User: My target is a nucleotide-binding protein from a Thermoprotei archaeon: MIKVLLDTNILALMLQERIDIFEELSNLLEERFLPLVLLENVEETLRKINLGRPSERGLFRRVLHIVGEKVIIVNSGIEEGLKTDDKIILYALNEGCYVATNDKALRRRLRRLGLPVIFYREAKKSFLIE

The starting nanobody is: EVQLVESGGGLVQPGGSLRLSCAASGRTSSIAAMAWFRQAPGQEREFVAGIYLNPDFELYADSVRGRFTNSRDNSKNTLYLQMNSLRAEDTAVYYCAALLKRSGGYIVNKKDLDYWGQGTLVTVSS

The predicted pose of the binder on its target:
Amino acid sequence: MIKVLLDTNILALMLQERIDIFEELSNLLEERFLPLVLLENVEETLRKINLGRPSERGLFRRVLHIVGEKVIIVNSGIEEGLKTDDKIILYALNEGCYVATNDKALRRRLRRLGLPVIFYREAKKSFLIE
Amino acid sequence: EVQLVESGGGLVQPGGSLRLSCAASGRTSSIAAMAWFRQAPGQEREFVAGIYLNPDFELYADSVRGRFTNSRDNSKNTLYLQMNSLRAEDTAVYYCAALLKRSGGYIVNKKDLDYWGQGTLVTVSS
């Protein structure tokens, strides 16, 4: 079963675009998959809700609702003070995950490491694997 | 079956630089990743910096990011830690550690590491 580690920011983007990311991933992968999110990303999203701009709070509350209903929250087991992107990469290397993200820097690092990346290409209005 | 020997510790003034070495011997082809940890008096051993091999992926604790740099010499199976802009709080015994390919886990978690060196003392003092 394919594991897909989701960046919570891609969930936010898909809500803004009114796209069902789970249907799109099902069509893209043509196999069953397990949608995952790191606990660290959930904690980051909570901080955006509590401490971020008021105009974005509603969006990120909707992200957490989707996570609670449709995504498995995983604890990486990494307790050291590392950047969230480092934790994503470590988890994906250890567990063999596809990573879904539009963050250019994270995409570049994942590609250099040979990890499969799923991202939304606006020009094609679709998700791609690279 | 893997031995790790650190060297290069010493006394330096704040703002100074030092380069640590960790020479690996034995079944070095079994190593998935290598790391530096440090332990100050009265503190628990903490992660400093590390590198996973094939693919190369470097990690740094937030406290040393931008000041410390990993490098390695594959022909000598040696990991280096270049420490710049040293501060008094960097004073510690520095340990080299290795994670085997078969073990699983993360180099940042001290309980997951398979082999440890005996340490080299770094003192930062005016």
């Amino acid at each position: 079963m394919i594991k897909v580690l989701l960046d919570t920011n891609i969930l936010a983007l898909m809500l803004q675009e009114r796209i069902d990311i789970f249907e799109e991933l099902s069509n893209l992968l043509e196999e069953r998959f397990l949608p995952l999110v790191l606990l660290e990303n959930v904690e980051e999203t909570l901080r955006k809700i509590n401490l971020g701009r008021p105009s974005e709070r509603g969006l990120f509350r909707r992200v957490l609702h989707i996570v609670g209903e449709k995504v498995i929250i995983v604890n990486s087991g990494i307790e050291e003070g590392l950047k969230t992107d480092d934790k994503i990469i470590l988890y994906a290397l250890n567990e063999g995950c596809y990573v879904a993200t539009n963050d250019k820097a994270l995409r570049r690092r994942l590609r250099r490491l040979g990890l499969p990346v799923i991202f939304y290409r606006e020009a094609k209005k679709s998700f791609l694997i690279e | 079956e893997v031995q790790l020997v650190e060297s290069g510790g010493g006394l330096v003034q704040p703002g100074g630089s030092l380069r640590l070495s960790c020479a690996a011997s034995g079944r070095t082809s079994s190593i998935a990743a290598m790391a530096w940890f440090r332990q100050a008096p009265g503190q628990e051993r903490e992660f400093v910096a590390g590198i996973y091999l094939n693919p190369d992926f470097e990690l740094y604790a937030d406290s040393v990011r931008g000041r410390f740099t990993n490098s390695r010499d594959n022909s000598k199976n040696t990991l280096y830690l270049q420490m710049n802009s040293l501060r008094a709080e960097d004073t510690a015994v520095y340990y080299c550690a290795a994670l085997l390919k078969r073990s699983g886990g993360y180099i940042v978690n001290k309980k997951d590491l398979d082999y440890w060196g005996q340490g080299t003392l770094v003192t930062v003092s005016s």

How does it sit?

Expert: All structures and binding outcomes here are computed, not measured. Numbering is sequential along each chain.

The binder's CDR2 lies against target Ile89, Leu90, Leu93 and Leu113, a hydrophobic helical patch. CDR3 follows the target loop from Ser76 to Leu82, and framework Arg65 forms a salt bridge with target Asp86.

User: Binder Leu59 rests on target Asp86 and Leu90. Is p.Leu59Ser an improvement or a regression?

Expert: A large predicted regression, with no reliable pose. Small, polar serine probably leaves target Leu90 poorly covered.

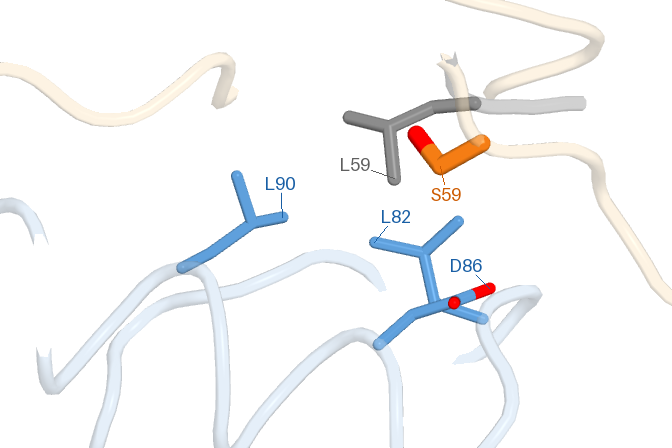
The change p.Leu59Ser, old side chain gray and new orange, with target Leu82, Asp86 and Leu90 in blue. Each close-up shows one of several predicted models, with close polar atoms joined by dashes; the text counts only contacts that most of the models share.

User: Binder Asp56 grazes target Leu113. How does p.Asp56Ile rank against the start?

Expert: Level in predicted binding, so it is dropped. Isoleucine also only brushes that leucine, apparently burying little extra surface.

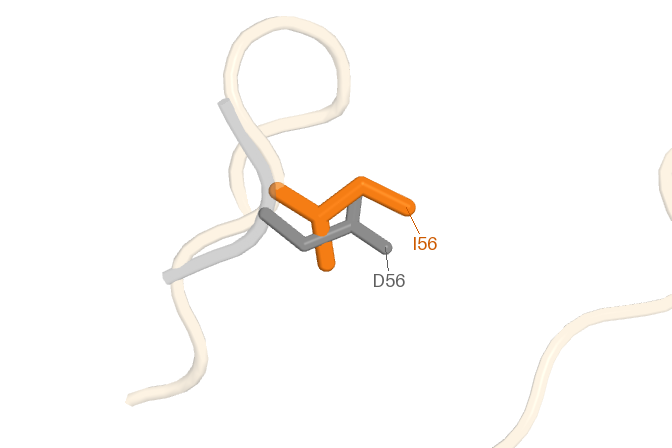
The change p.Asp56Ile, with no target residue close enough to draw.

User: Binder Pro55 touches target Leu113, while binder Ser103, Gly104 and Leu113 lack steady contacts. What follows from p.Pro55Ile + p.Ser103Asn + p.Gly104Tyr + p.Leu113Met?

Expert: A steep predicted decline. No dependable pose emerges, and no single change can be blamed.

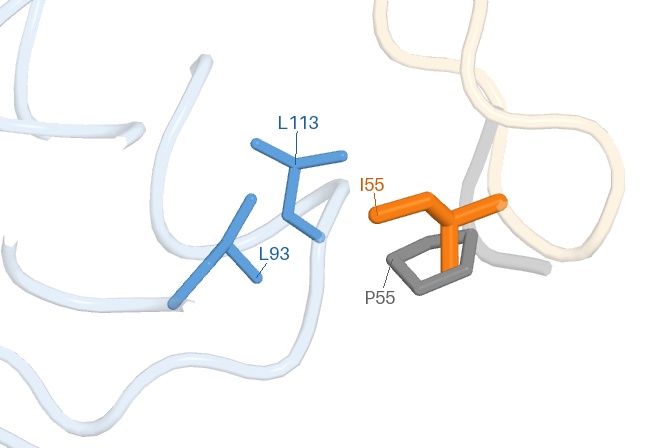
The change p.Pro55Ile, with target Leu93 and Leu113.

User: Any binding penalty from p.Gly104Asn alone, at that contact-free glycine?

Expert: None predicted, and no bonus either. Asparagine finds no steady partner. Binder Asn109 and Lys111 gain contacts with target Glu79, without evident benefit, so the start stays.

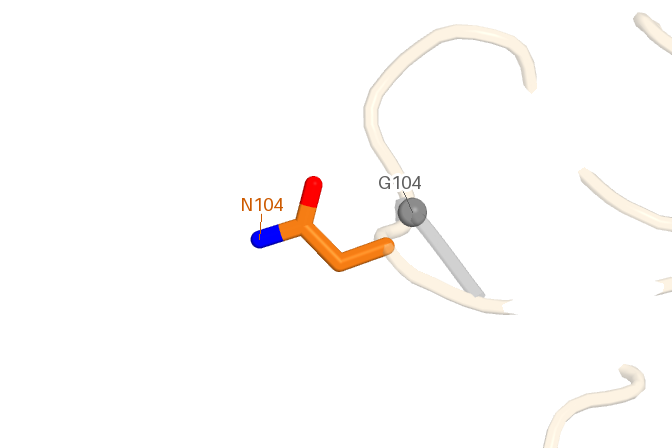
The change p.Gly104Asn, with no target residue close enough to draw.

User: Binder Tyr106 meets target Ile78, Leu90 and Asn94 and hydrogen-bonds to the Ser76 backbone. Does p.Tyr106Ile improve or weaken binding?

Expert: Neither; it is predicted on par and is not kept. Isoleucine loses the hydrogen bond but retains those packing partners, suggesting that hydrophobic bulk matters more than the hydroxyl.

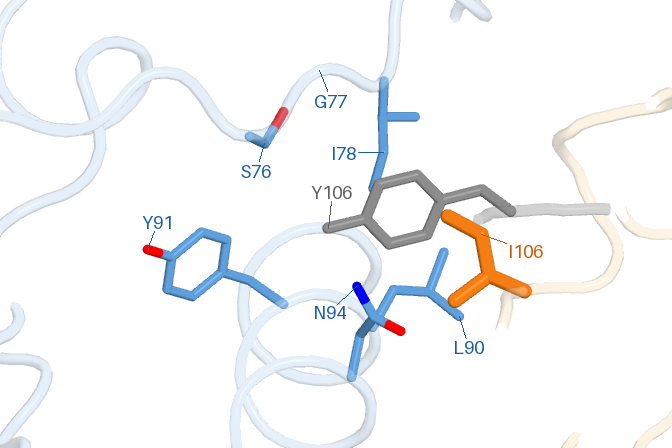
The change p.Tyr106Ile, with target Ser76, Ile78, Leu90 and Asn94.

User: Binder Phe57 covers the hydrophobic patch, Pro55 touches target Leu113, and binder Ala32 and Glu58 lack steady contacts. Where does p.Ala32Gly + p.Pro55Tyr + p.Phe57Leu + p.Glu58Asp rank?

Expert: Above the start in predicted binding, becoming the best design so far. Tyr55 reaches target Leu93 as well as Leu113, while Leu57 keeps only target Ile89 and Leu113. Asp58 skims target Arg109, and Gly32 has no partner. Unchanged binder Asp56 gains a salt bridge to target Arg112. That bridge and the tyrosine's reach may help, but no change is isolated.

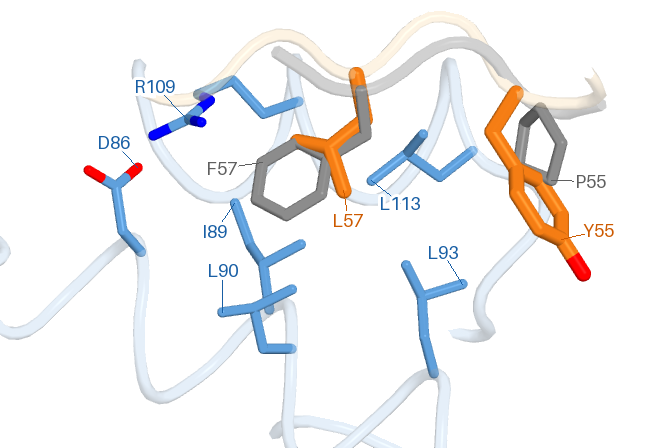
The changes p.Phe57Leu + p.Pro55Tyr, with target Ile89, Leu90, Leu93 and Leu113.

User: Besides those Tyr55 and Asp56 contacts, binder Tyr52 touches target Leu90, and Gly105 grazes target Asn94. What does p.Tyr52Arg + p.Tyr55Ile + p.Asp56Glu + p.Gly105Ser do?

Expert: Predicted binding falls sharply, leaving no trustworthy pose. Removing two aromatic rings from the hydrophobic patch is one possible cause.

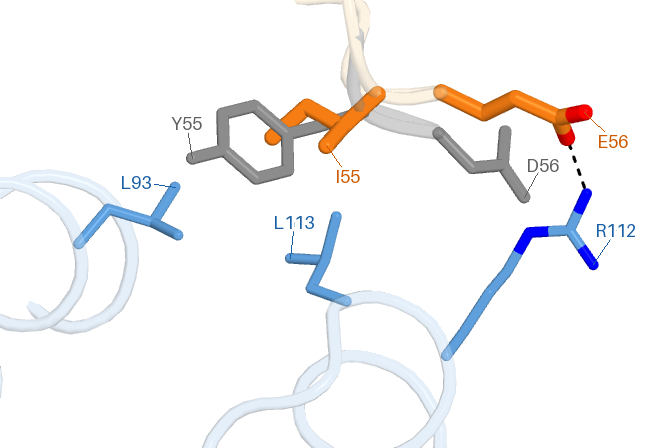
The changes p.Tyr55Ile + p.Asp56Glu, with target Leu93, Arg112 and Leu113.

User: Binder Tyr55, Leu59 and Gly105 sit as described, and Tyr106 now also touches target Tyr91. Any penalty from p.Tyr55Ser + p.Leu59Trp + p.Gly105Asn + p.Tyr106Phe?

Expert: Yes, a heavy predicted penalty, and the placement becomes uncertain. Serine may sacrifice packing and tryptophan may crowd the interface, though this trial cannot separate the changes.

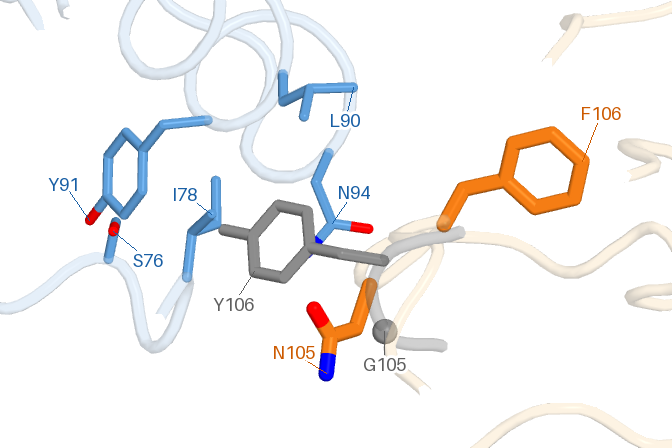
The changes p.Tyr106Phe + p.Gly105Asn, overlaid on the earlier pose, with target Ile78, Tyr91 and Asn94.

User: Is p.Tyr106Asp, replacing the ring against target Ile78, Leu90, Tyr91 and Asn94, an improvement or a regression?

Expert: A large predicted regression, without a credible pose. Burying a short, charged side chain on this mostly nonpolar surface is probably costly.

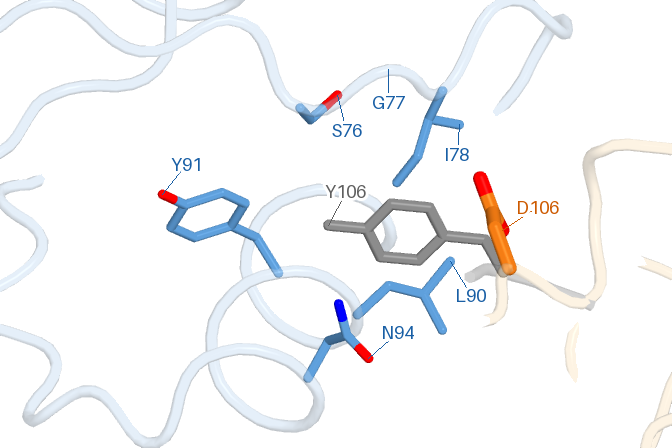
The change p.Tyr106Asp, overlaid on the earlier pose, with target Ile78, Leu90 and Tyr91.

User: Binder Tyr52, Tyr55 and Leu57 share the hydrophobic patch, and Asp58 skims target Arg109. How does p.Tyr52Arg + p.Tyr55Phe + p.Leu57Phe + p.Asp58Leu rank?

Expert: Below the best design so far in predicted binding. Arg52 trades packing against target Leu90 for a hydrogen bond to Asn94. Phe55 keeps only target Leu93, Phe57 spans the patch, and Leu58 has no steady partner. Binder Asp56 loses its salt bridge. The losses plausibly outweigh the gains.

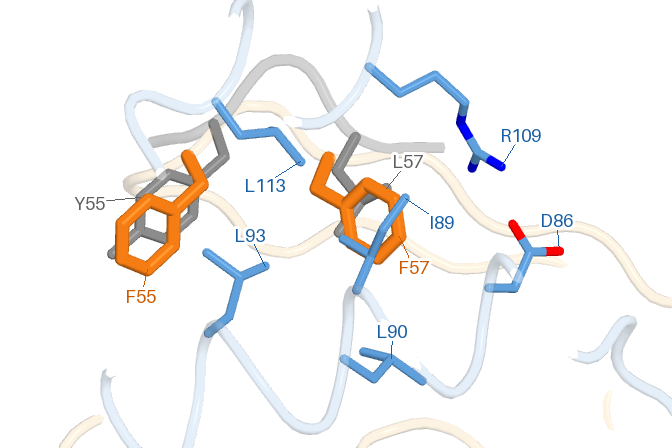
The changes p.Leu57Phe + p.Tyr55Phe, with target Ile89, Leu90, Leu93 and Leu113.

User: Binder Tyr52, Leu59 and Tyr106 all touch target Leu90, and binder Asn109 hydrogen-bonds to the target's Gly77 backbone. What follows from p.Tyr52Trp + p.Leu59Asn + p.Tyr106Trp + p.Asn109Leu?

Expert: A severe predicted decline, with no settled pose. Disturbed packing around target Leu90 could contribute, as could leucine's inability to make that side-chain hydrogen bond.

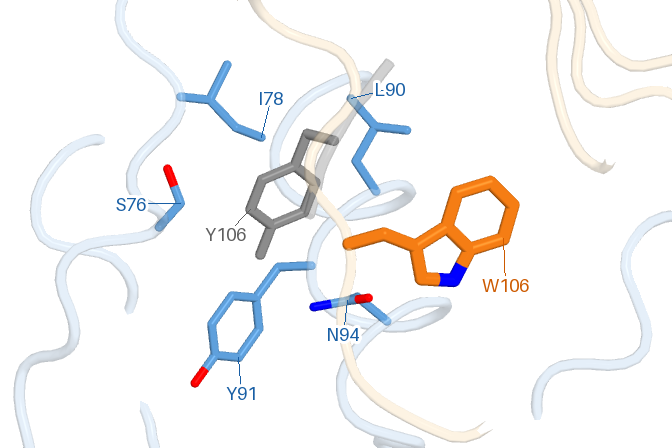
The change p.Tyr106Trp, overlaid on the earlier pose, with target Ile78, Leu90 and Tyr91.

User: Binder Val108 nestles against target Ile78, Leu82 and Leu90. Any penalty from p.Val108Asn?

Expert: None; it is a large predicted bonus, giving the new best design so far. Asn108 keeps target Leu82 and hydrogen-bonds to the Glu79 backbone. Binder Asn109 gains packing against target Glu79, while Tyr106 loses its bond to target Ser76. The amide likely suits this loop because it can pair with exposed backbone, which valine's side chain cannot.

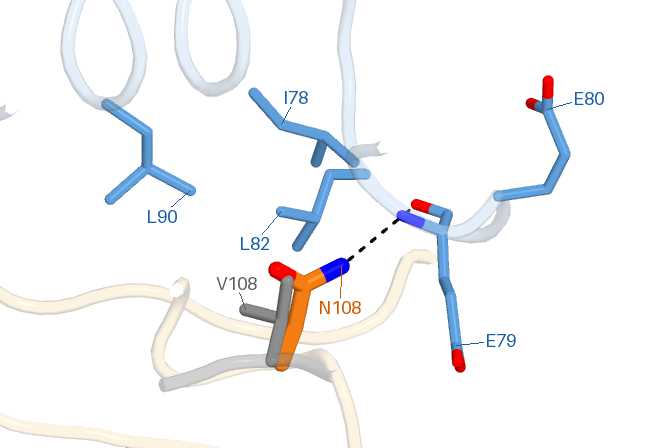
The change p.Val108Asn, with target Ile78, Glu79 and Leu82.

User: Binder Asn108 holds that loop, while Asp56 pairs with target Arg112, Leu57 meets target Ile89 and Leu113, and Asp58 skims target Arg109. Does p.Asp56Tyr + p.Leu57Val + p.Asp58Thr + p.Asn108Met improve or weaken binding?

Expert: It greatly weakens predicted binding, and no reliable pose remains. The new side chains presumably forfeit both the salt bridge and the backbone hydrogen bond, with each one's share unknown.

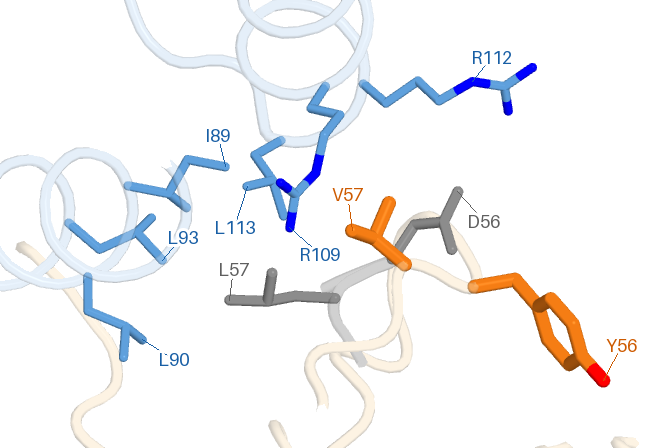
The changes p.Leu57Val + p.Asp56Tyr, with target Ile89, Arg112 and Leu113.

User: Binder Tyr106 still lies against target Ile78, Leu90, Tyr91 and Asn94. Where does p.Tyr106Arg rank?

Expert: Far below the best design so far in predicted binding, with its placement unresolved. Taken with aspartate, this suggests the site tolerates neither charge.

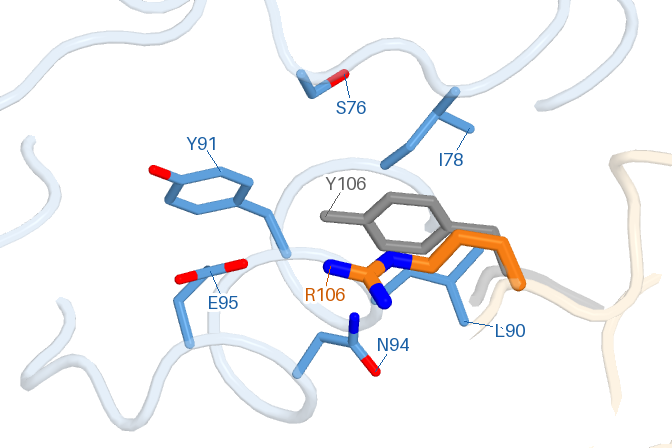
The change p.Tyr106Arg, overlaid on the earlier pose, with target Ile78, Leu90 and Tyr91.

User: Binder Asn109 hydrogen-bonds to the backbones of target Gly77 and Glu79. What is expected from p.Asn109Ser?

Expert: Decline. In the prediction, serine loses both bonds and only brushes target Glu79, probably being too short to bridge the loop.

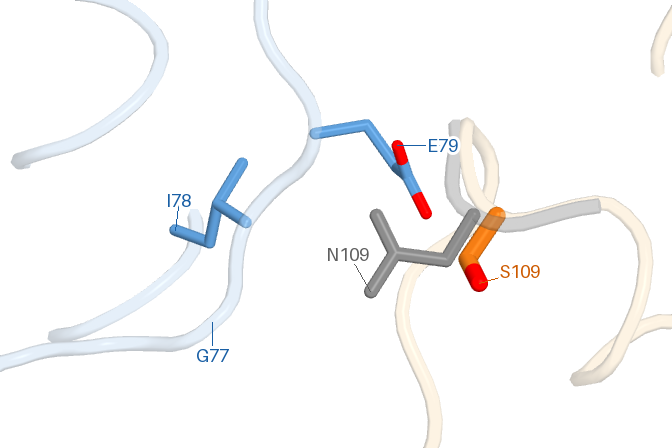
The change p.Asn109Ser, with target Gly77, Ile78 and Glu79.

User: Any penalty from p.Tyr106Val, where the ring contacts target Ile78, Leu90, Tyr91 and Asn94?

Expert: Yes, a large predicted one, with no dependable pose. Valine is hydrophobic but may be too small. The slightly larger isoleucine is tolerated in the starting design, so the different surroundings could also matter.

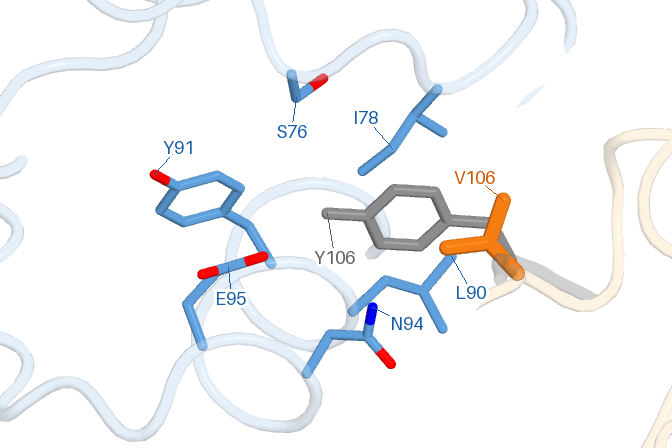
The change p.Tyr106Val, overlaid on the earlier pose, with target Ile78, Leu90 and Tyr91.

User: Which design is best overall?

Expert: The one carrying p.Ala32Gly + p.Pro55Tyr + p.Phe57Leu + p.Glu58Asp + p.Val108Asn, predicted to bind far better than the start, with a confidently modelled interface: EVQLVESGGGLVQPGGSLRLSCAASGRTSSIGAMAWFRQAPGQEREFVAGIYLNYDLDLYADSVRGRFTNSRDNSKNTLYLQMNSLRAEDTAVYYCAALLKRSGGYINNKKDLDYWGQGTLVTVSS

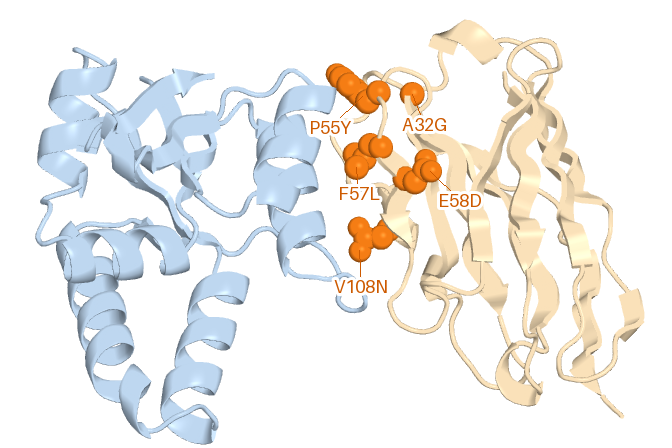
The final complex, target pale blue and binder pale orange, with side chains that differ from the start as orange spheres.

User: What does this target want from a binder?

Expert: The predictions favor hydrophobic cover for its helices, supplied by binder Tyr52, Tyr55, Leu57 and Leu59, plus a bulky, uncharged residue at 106. Along the target loop, they favor amides that reach the backbone, as binder Asn108 and Asn109 do. Salt bridges join binder Asp56, Asp62 and Arg65 to target Arg112, Lys83 and Asp86 respectively, though their individual worth is untested.

They disfavor serine at binder positions 59 and 109, and charge or valine at 106. Replacing binder Tyr52 also looks risky, but that evidence comes only from combined changes.